The target was the type III secretion chaperone SycE from Parachlamydiaceae.

Target sequence: MLIEKDIKKILNQLAGGDAIDVPFEGSDIRVRFLDDASKLSLTTSIYYGGNYIPSSVRRCLSHKSPFSHPSIRTYLSIDEQQYQIYLNYLGHPDVLNQRQLKDLIEEFAQLAEQWRLYLDEHDKNDLVHVRVK

Starting nanobody sequence: EVQLVESGGGLVKPGGSLRLSCAASGFTSSNNASAWFRQAPGKEREFVSKIDSKGSISYADSVKGRFTISRDNAKNSLYLQMNSLRAEDTAVYYCARYVLVDDVLGLIWGQGTLVTVSS

Modelled complex:
């Protein structure tokens, strides 16, 4: 759980325009405002394929999210050169207080962990049988 | 009360130059990330330039090489030097700064200064 001191530090770094990597419960979450200054971004890795991303994992990305997202909207992106899949949040807060930032980071991390478990399950299913590219 | 006040706008011929200023008052920190935006008639507000607390600078592609952002922390002021002005640079220019007051982060805007580039 994030404590008040951690959240205040993140808010100060955001006010300075910095991108911050926030380690939280197994996730390393990159938090920043984008260049247009009004968009808050969170990003974390949810899958690393080593030297390729299996087609069974890729098929998971084309379906509707299998999870409930009661308060945040997210999207996935693929880094084909690094064989990584990221979970992304993009929002436009008018103001950002400690409670809002804390709740956002915690919910984002929970969703990221749900994605990791889901993708890992499908990757393991491929390993039971002969892989097809 | 925190305020941003822009100045330096006016009428200028194509190819001319203007220097915009943004004076800040009521802020407890002069080193927060600051930016310039502009809004042409009938268009959405668009990003122009940003300077962060470490002095790292970004520009929109449309102004790179012509505009220069700078900051004077001692005067709590932000500047935009605009050279080689074009008709499409005609807009109201706004400065913006992040503020953190009582652990609430917000983006504060000035009221804007009009720049008109015309023959």
């Amino acid at each position: 759980m994030l404590i008040e001191k951690d959240i205040k530090k993140i808010l100060n770094q955001l006010a300075g325009g910095d991108a911050i990597d926030v380690p939280f419960e197994g996730s390393d979450i990159r938090v920043r405002f984008l260049d247009d200054a009004s968009k808050l971004s969170l990003t974390t890795s949810i899958y690393y394929g080593g030297n390729y991303i299996p087609s069974s994992v890729r098929r998971c990305l084309s379906h509707k999210s299998p999870f409930s997202h009661p308060s945040i909207r997210t999207y996935l992106s693929i880094d084909e050169q690094q064989y990584q899949i990221y979970l992304n949040y993009l929002g436009h807060p008018d103001v950002l207080n400690q409670r809002q930032l804390k709740d956002l980071i915690e919910e984002f991390a929970q969703l990221a962990e749900q994605w990791r478990l889901y993708l890992d399950e499908h990757d393991k299913n491929d390993l039971v049988h002969v892989r097809v590219k | 009360e925190v305020q941003l006040v822009e100045s330096g706008g006016g009428l200028v011929k194509p190819g001319g130059s203007l220097r915009l200023s943004c004076a800040a008052s009521g802020f407890t920190s002069s080193n927060n990330a600051s930016a310039w935006f502009r809004q042409a008639p009938g268009k959405e507000r668009e990003f122009v330039s940003k300077i962060d607390s470490k002095g790292s600078i970004s520009y929109a592609d449309s102004v790179k090489g012509r505009f220069t952002i700078s900051r004077d922390n001692a005067k709590n002021s932000l500047y935009l030097q605009m050279n080689s002005l074009r008709a499409e640079d005609t807009a109201v220019y706004y400065c913006a700064r992040y503020v953190l007051v009582d652990d609430v982060l917000g983006l504060i805007w000035g009221q804007g200064t009009l720049v008109t580039v015309s023959s």

All structures and binding effects described here were computed, and would need experiments to confirm them.

After the substitution of Val104 to Thr in the binder's CDR3, predicted affinity was about the same as that of the starting design, which remained the current lead. Valine had rested against the target's Val95, whereas threonine lay against its Asn97, and the binder's Asp103 gained a backbone hydrogen bond with target Gln98. Valine and threonine have similar size and branching, which may explain why the added hydroxyl made little difference.

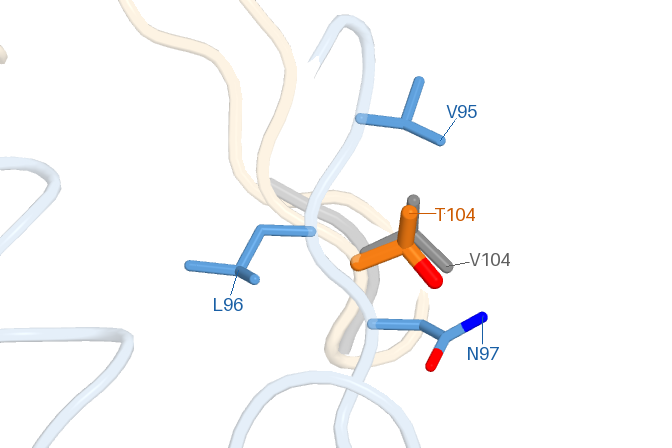
Val104 to Thr, with the old side chain in gray, the new one in orange, and target residues Val95, Leu96 and Asn97 in blue. Each close-up shows one of several predicted models, with close polar atoms joined by dashes; some don't hold up in repeat predictions, and the text doesn't count them.

Ser58 to Ala, in CDR2, left the nanobody about as good a binder in the prediction, and the current lead was kept. Serine had only grazed the target's Asp35, and alanine made no lasting contact, although the binder's Lys50 now packed against that aspartate. The serine hydroxyl appeared to contribute little at this edge of the interface.

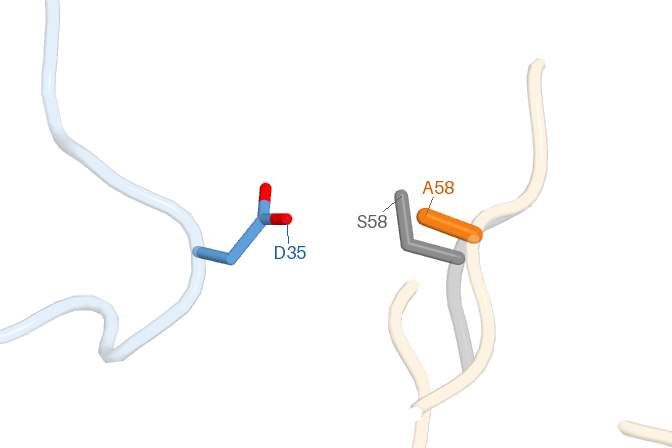
Ser58 to Ala, shown with the target's Asp35.

The computed affinity of the Lys54 to Arg mutant, also in CDR2, stayed roughly level with the current lead, so lysine was retained. Lysine had formed a salt bridge with the target's Asp18, while arginine only brushed it. Either that bridge was worth little, as is common for solvent-exposed ion pairs, or a positive charge in the vicinity was enough.

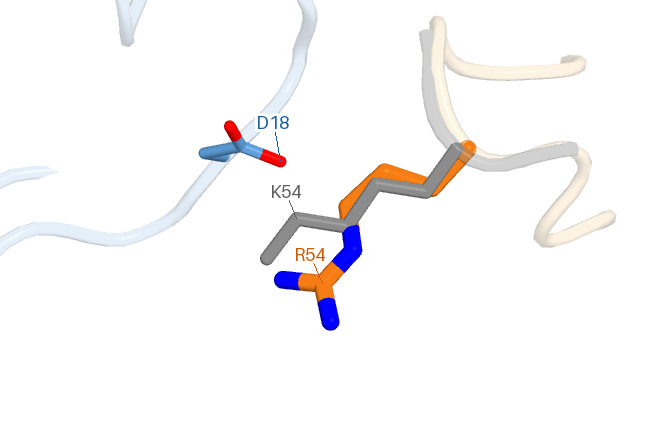
Lys54 to Arg, shown with the target's Asp18.

With Lys50 changed to Tyr in CDR2, affinity for the target was predicted to decrease. In the current lead, this lysine formed a salt bridge with the target's Asp35. The mutant could not be placed reliably on the target, so its contacts were unknown, but a neutral aromatic ring would be unable to supply the same charge pairing.

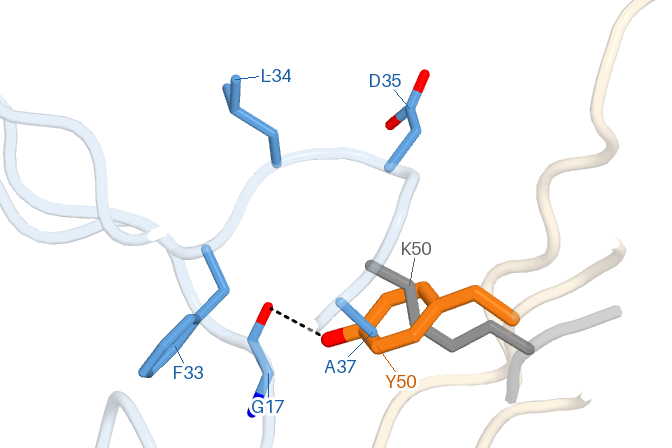
Lys50 to Tyr among target residues Gly17, Phe33, Leu34, Asp35 and Ala37.

After Lys50 to Gln at the same binder position, predicted affinity was far lower than that of the current lead, and the binding geometry was again uncertain. Glutamine is flexible and polar but uncharged. Since both it and the bulkier tyrosine fared poorly, the loss of positive charge opposite target Asp35 was a likelier shared cause than crowding. Lys50 stayed.

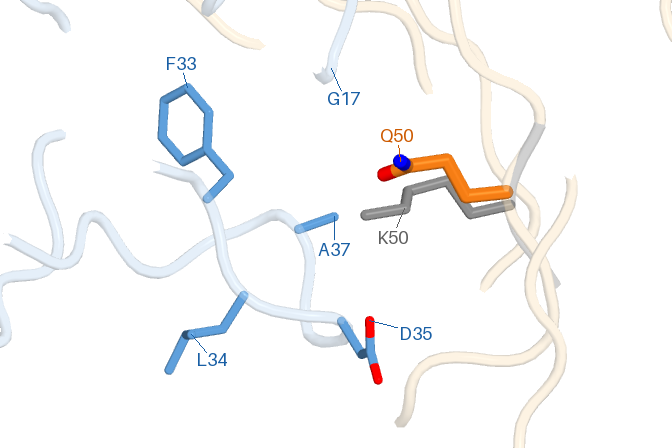
Lys50 to Gln among target residues Gly17, Phe33, Leu34, Asp35 and Ala37.

Leu100 to Tyr together with Asp103 to Lys, both in CDR3, left the nanobody a much weaker predicted binder. Leucine had packed against Leu11 and Asn12 on a target helix. Aspartate had made a salt bridge with target Lys8 and a hydrogen bond to target Gln98, while lying near the like-charged Glu4 of the target. No dependable complex emerged for the mutant. The new lysine might have repelled Lys8, or the tyrosine might have fitted poorly against the helix, but their effects could not be separated and neither was kept.

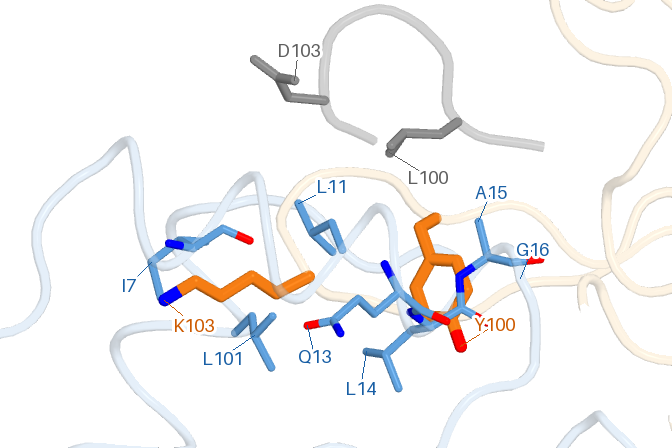
Leu100 to Tyr and Asp103 to Lys, overlaid on the current lead's pose, with target residues including Ile7, Leu11, Leu14 and Ala15.

The modelled affinity of the Leu100 to Thr mutant sank below that of the current lead. Its position on the target was unresolved, leaving only the old contacts to reason from. Threonine is shorter and more polar than leucine, and probably could not cover the target's Leu11 and Asn12 as well. The binder kept its leucine.

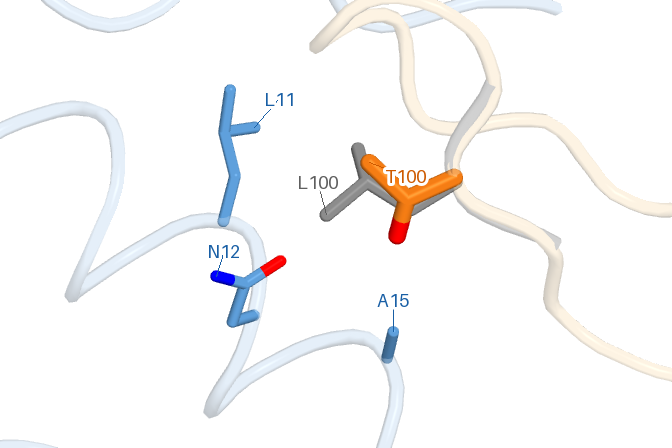
Leu100 to Thr beside target residues Leu11, Asn12 and Ala15.

When Leu105 in CDR3 was changed to Ser, affinity was expected to decrease sharply, and the substitution was dropped. Leucine had nestled among the target's Leu11, Leu14, Ala15, Phe33 and Leu96, with a backbone hydrogen bond to Leu96 as well. The mutant had no well-defined binding mode. A small hydroxyl side chain would leave this hydrophobic patch largely unfilled, which suggested that the leucine was a main anchor.

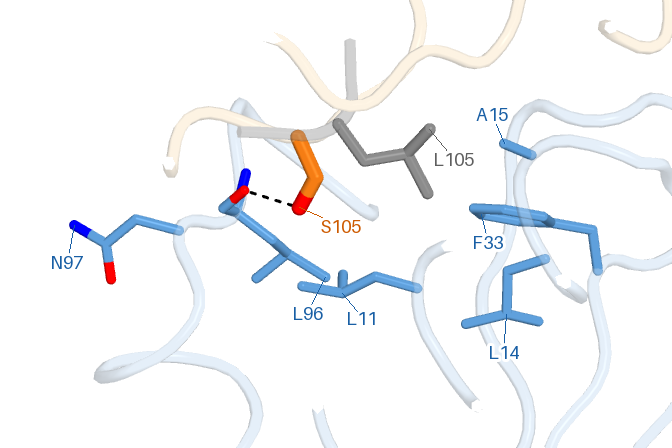
Leu105 to Ser among target residues Leu11, Leu14, Ala15, Phe33, Leu96 and Asn97.

After Ser53 to Phe in CDR2 and Val104 to Ile in CDR3, the computed affinity was lower, and the current lead stood. Serine had sat against the target's Gly16, hydrogen bonding to its backbone through both main chain and side chain, and valine had touched target Val95. The double mutant's contacts could not be trusted. A phenyl ring may have been too large for so close an approach to the target backbone, although a cost from isoleucine could not be excluded.

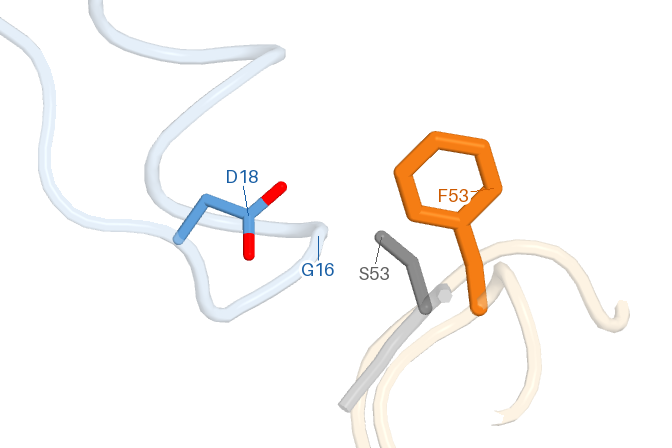
Ser53 to Phe beside target residues Gly16 and Asp18.

Val104 to Pro left the nanobody a far weaker binder by prediction, with no credible placement on the target, and was set aside. Threonine had been tolerated here without the contact to target Val95, so losing that contact was an unlikely explanation. Proline restricts the backbone and lacks an amide hydrogen, and it may have distorted CDR3 right beside the binder's Leu105.

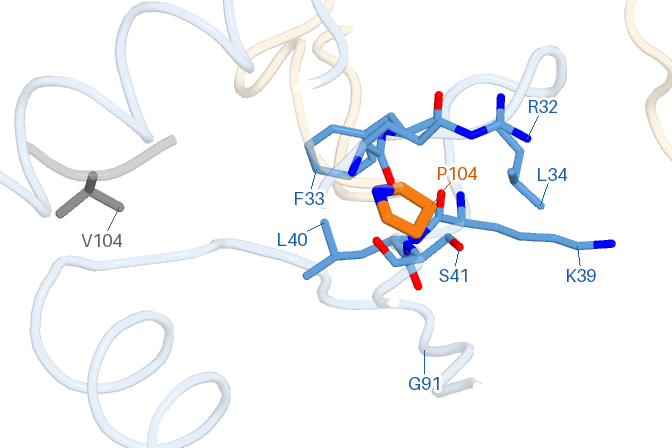
Val104 to Pro, overlaid on the current lead's pose, with target residues including Arg32, Phe33, Leu34 and Lys39.

The predicted affinity of the Asp103 to Tyr mutant rose above that of the starting design, and this CDR3 mutant became the current lead. Tyrosine gave up the salt bridge with target Lys8 and the hydrogen bond to target Gln98, but still packed against both residues. It also removed the negative charge near target Glu4. Nearby, the binder's Leu100 gained contact with target Ala15, and its Val104 with target Asn97. Relief of repulsion and a broad ring lying against long side chains plausibly outweighed the lost polar bonds.

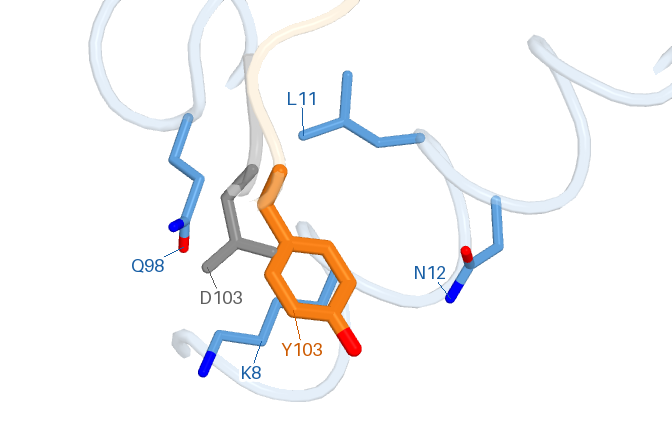
Asp103 to Tyr beside target residues Lys8, Leu11, Asn12 and Gln98.

With Tyr98 changed to Phe in CDR3 of that lead, affinity was predicted to increase, and the substitution was carried forward. Both rings packed against the target's Ala15, Phe33 and Ala37, but phenylalanine lacked the hydrogen bond to the Ala37 backbone. The contacts alone did not account for the gain. Possibly the hydroxyl cost more to strip of water in these nonpolar surroundings than its bond repaid.

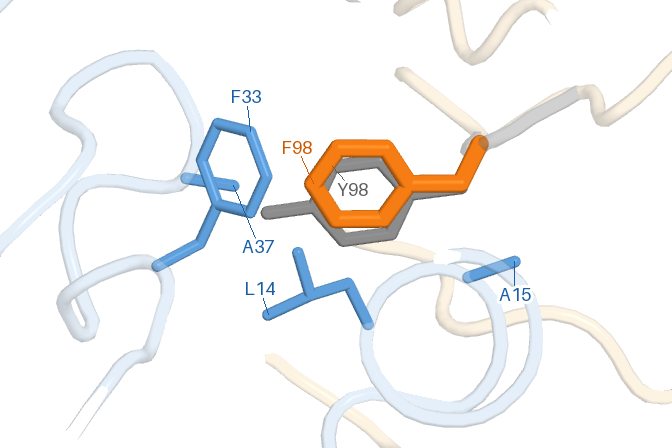
Tyr98 to Phe among target residues Leu14, Ala15, Phe33 and Ala37.

After Ser53 to Gly in CDR2, modelled affinity was essentially the same, so the current lead kept serine. Glycine preserved the main-chain hydrogen bond with the target's Gly16 while losing the side-chain bond and the packing. This suggested that the serine side chain was dispensable, and was compatible with the earlier phenylalanine having been too bulky.

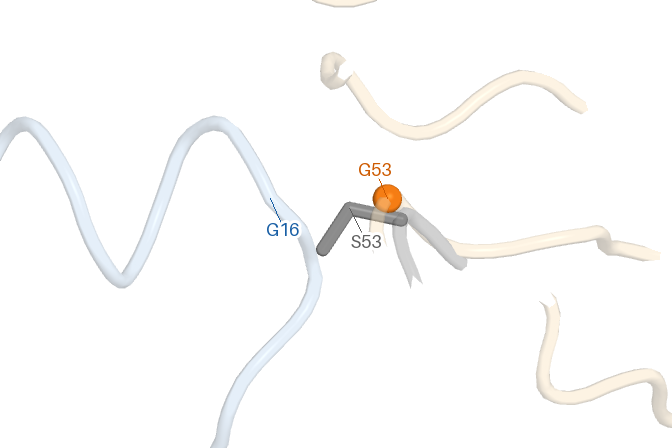
Ser53 to Gly, shown with the target's Gly16.

Ala33 to Leu in CDR1, combined with Gly106 to Arg in CDR3, left the nanobody a stronger predicted binder, and both entered the current lead. Leucine kept the backbone hydrogen bond with target Ala15 and added packing against target Gly17. Where glycine had scarcely reached the target's Asp94, arginine lay against its Val95, without forming a salt bridge. The binder's Lys50 also gained packing against target Asp35. Both larger side chains seemed to extend the contact surface, but neither could be credited alone.

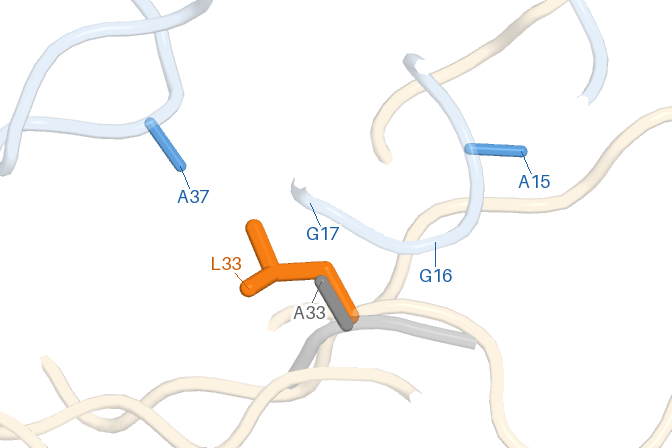
Ala33 to Leu beside target residues Ala15, Gly16, Gly17 and Ala37.

The computed affinity of the Phe98 to Asp mutant fell far below that of the current lead, which kept phenylalanine. In that lead, the CDR3 ring rested on the target's Ala15 and Phe33, whereas the mutant yielded no reliable arrangement. Aspartate would remove the aromatic packing and bring a charge to a nonpolar surface. As with the comparison between tyrosine and phenylalanine, the less polar side chain seemed to suit this site.

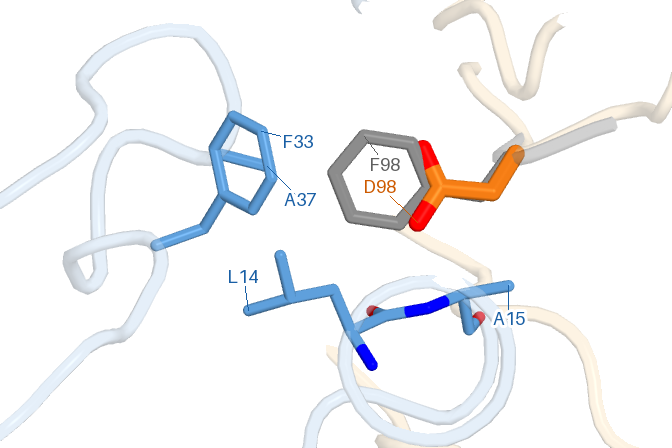
Phe98 to Asp, overlaid on the current lead's pose, with target residues Leu14, Ala15, Phe33 and Ala37.

When Lys54 to Tyr in CDR2 was paired with Leu100 to Tyr in CDR3, affinity was expected to decrease steeply, and neither was adopted. Tyr54 only skimmed the target's Asp18, losing the salt bridge. Tyr100 still packed against target Leu11, Asn12 and Ala15, and added a hydrogen bond to the backbone of target Lys8. Elsewhere, the binder's Leu107 traded packing on target Ala37 for a backbone hydrogen bond with target Asp94, and binder Asp52 no longer lay near Asp18. These mixed changes did not readily explain so large a drop. Tyr100 had appeared in two poorly performing pairs, which cast suspicion on it, but the lost charge at position 54 could also have mattered.

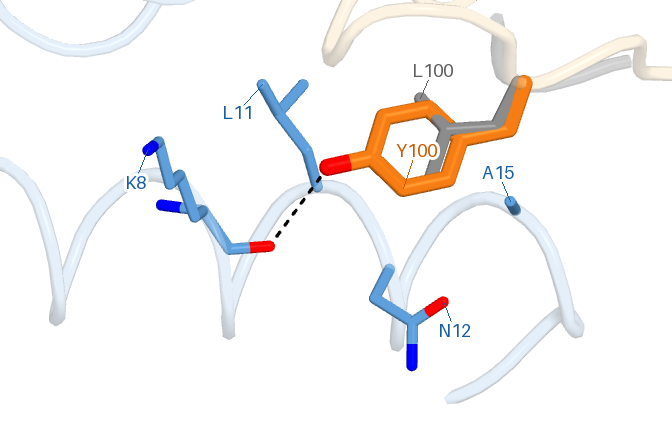
Leu100 to Tyr beside target residues Lys8, Leu11, Asn12 and Ala15.

The best design overall carried Ala33 to Leu, Tyr98 to Phe, Asp103 to Tyr and Gly106 to Arg. It was predicted to bind far better than the starting nanobody, and its interface was modelled with confidence.

Final sequence: EVQLVESGGGLVKPGGSLRLSCAASGFTSSNNLSAWFRQAPGKEREFVSKIDSKGSISYADSVKGRFTISRDNAKNSLYLQMNSLRAEDTAVYYCARFVLVDYVLRLIWGQGTLVTVSS

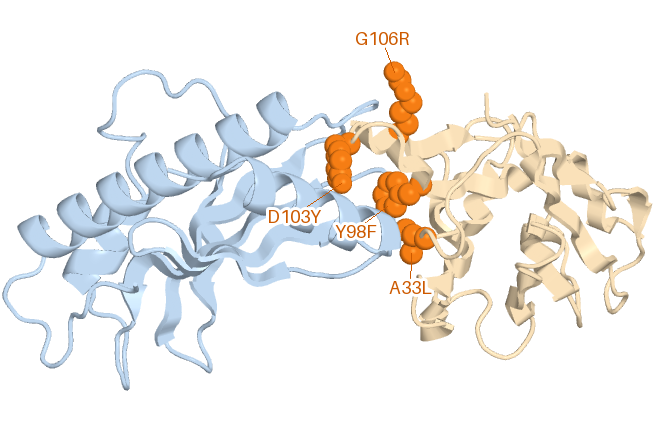
The final complex, with the target in pale blue, the binder in pale orange, and side chains that differ from the start as orange spheres.

Taken together, the predictions favored a hydrophobic CDR3 against the target's Phe33 and the helix bearing its Leu11 and Ala15. On the binder, that meant leucine at 105 and 100, phenylalanine at 98, and tyrosine in preference to aspartate at 103, even at the cost of polar bonds. In CDR2, they favored a positive Lys50 opposite target Asp35, and accepted serine or glycine at 53 and lysine or arginine at 54. Leu33 and Arg106 helped as a pair, while binder positions 58 and 104 tolerated alanine and threonine, respectively.

The predictions argued against neutralizing the binder's Lys50, placing small polar or charged residues at 98, 100 or 105, and putting proline at 104. Aromatic rings at 53, 54 or 100 and lysine at 103 also looked best avoided, though that evidence came only from double mutants.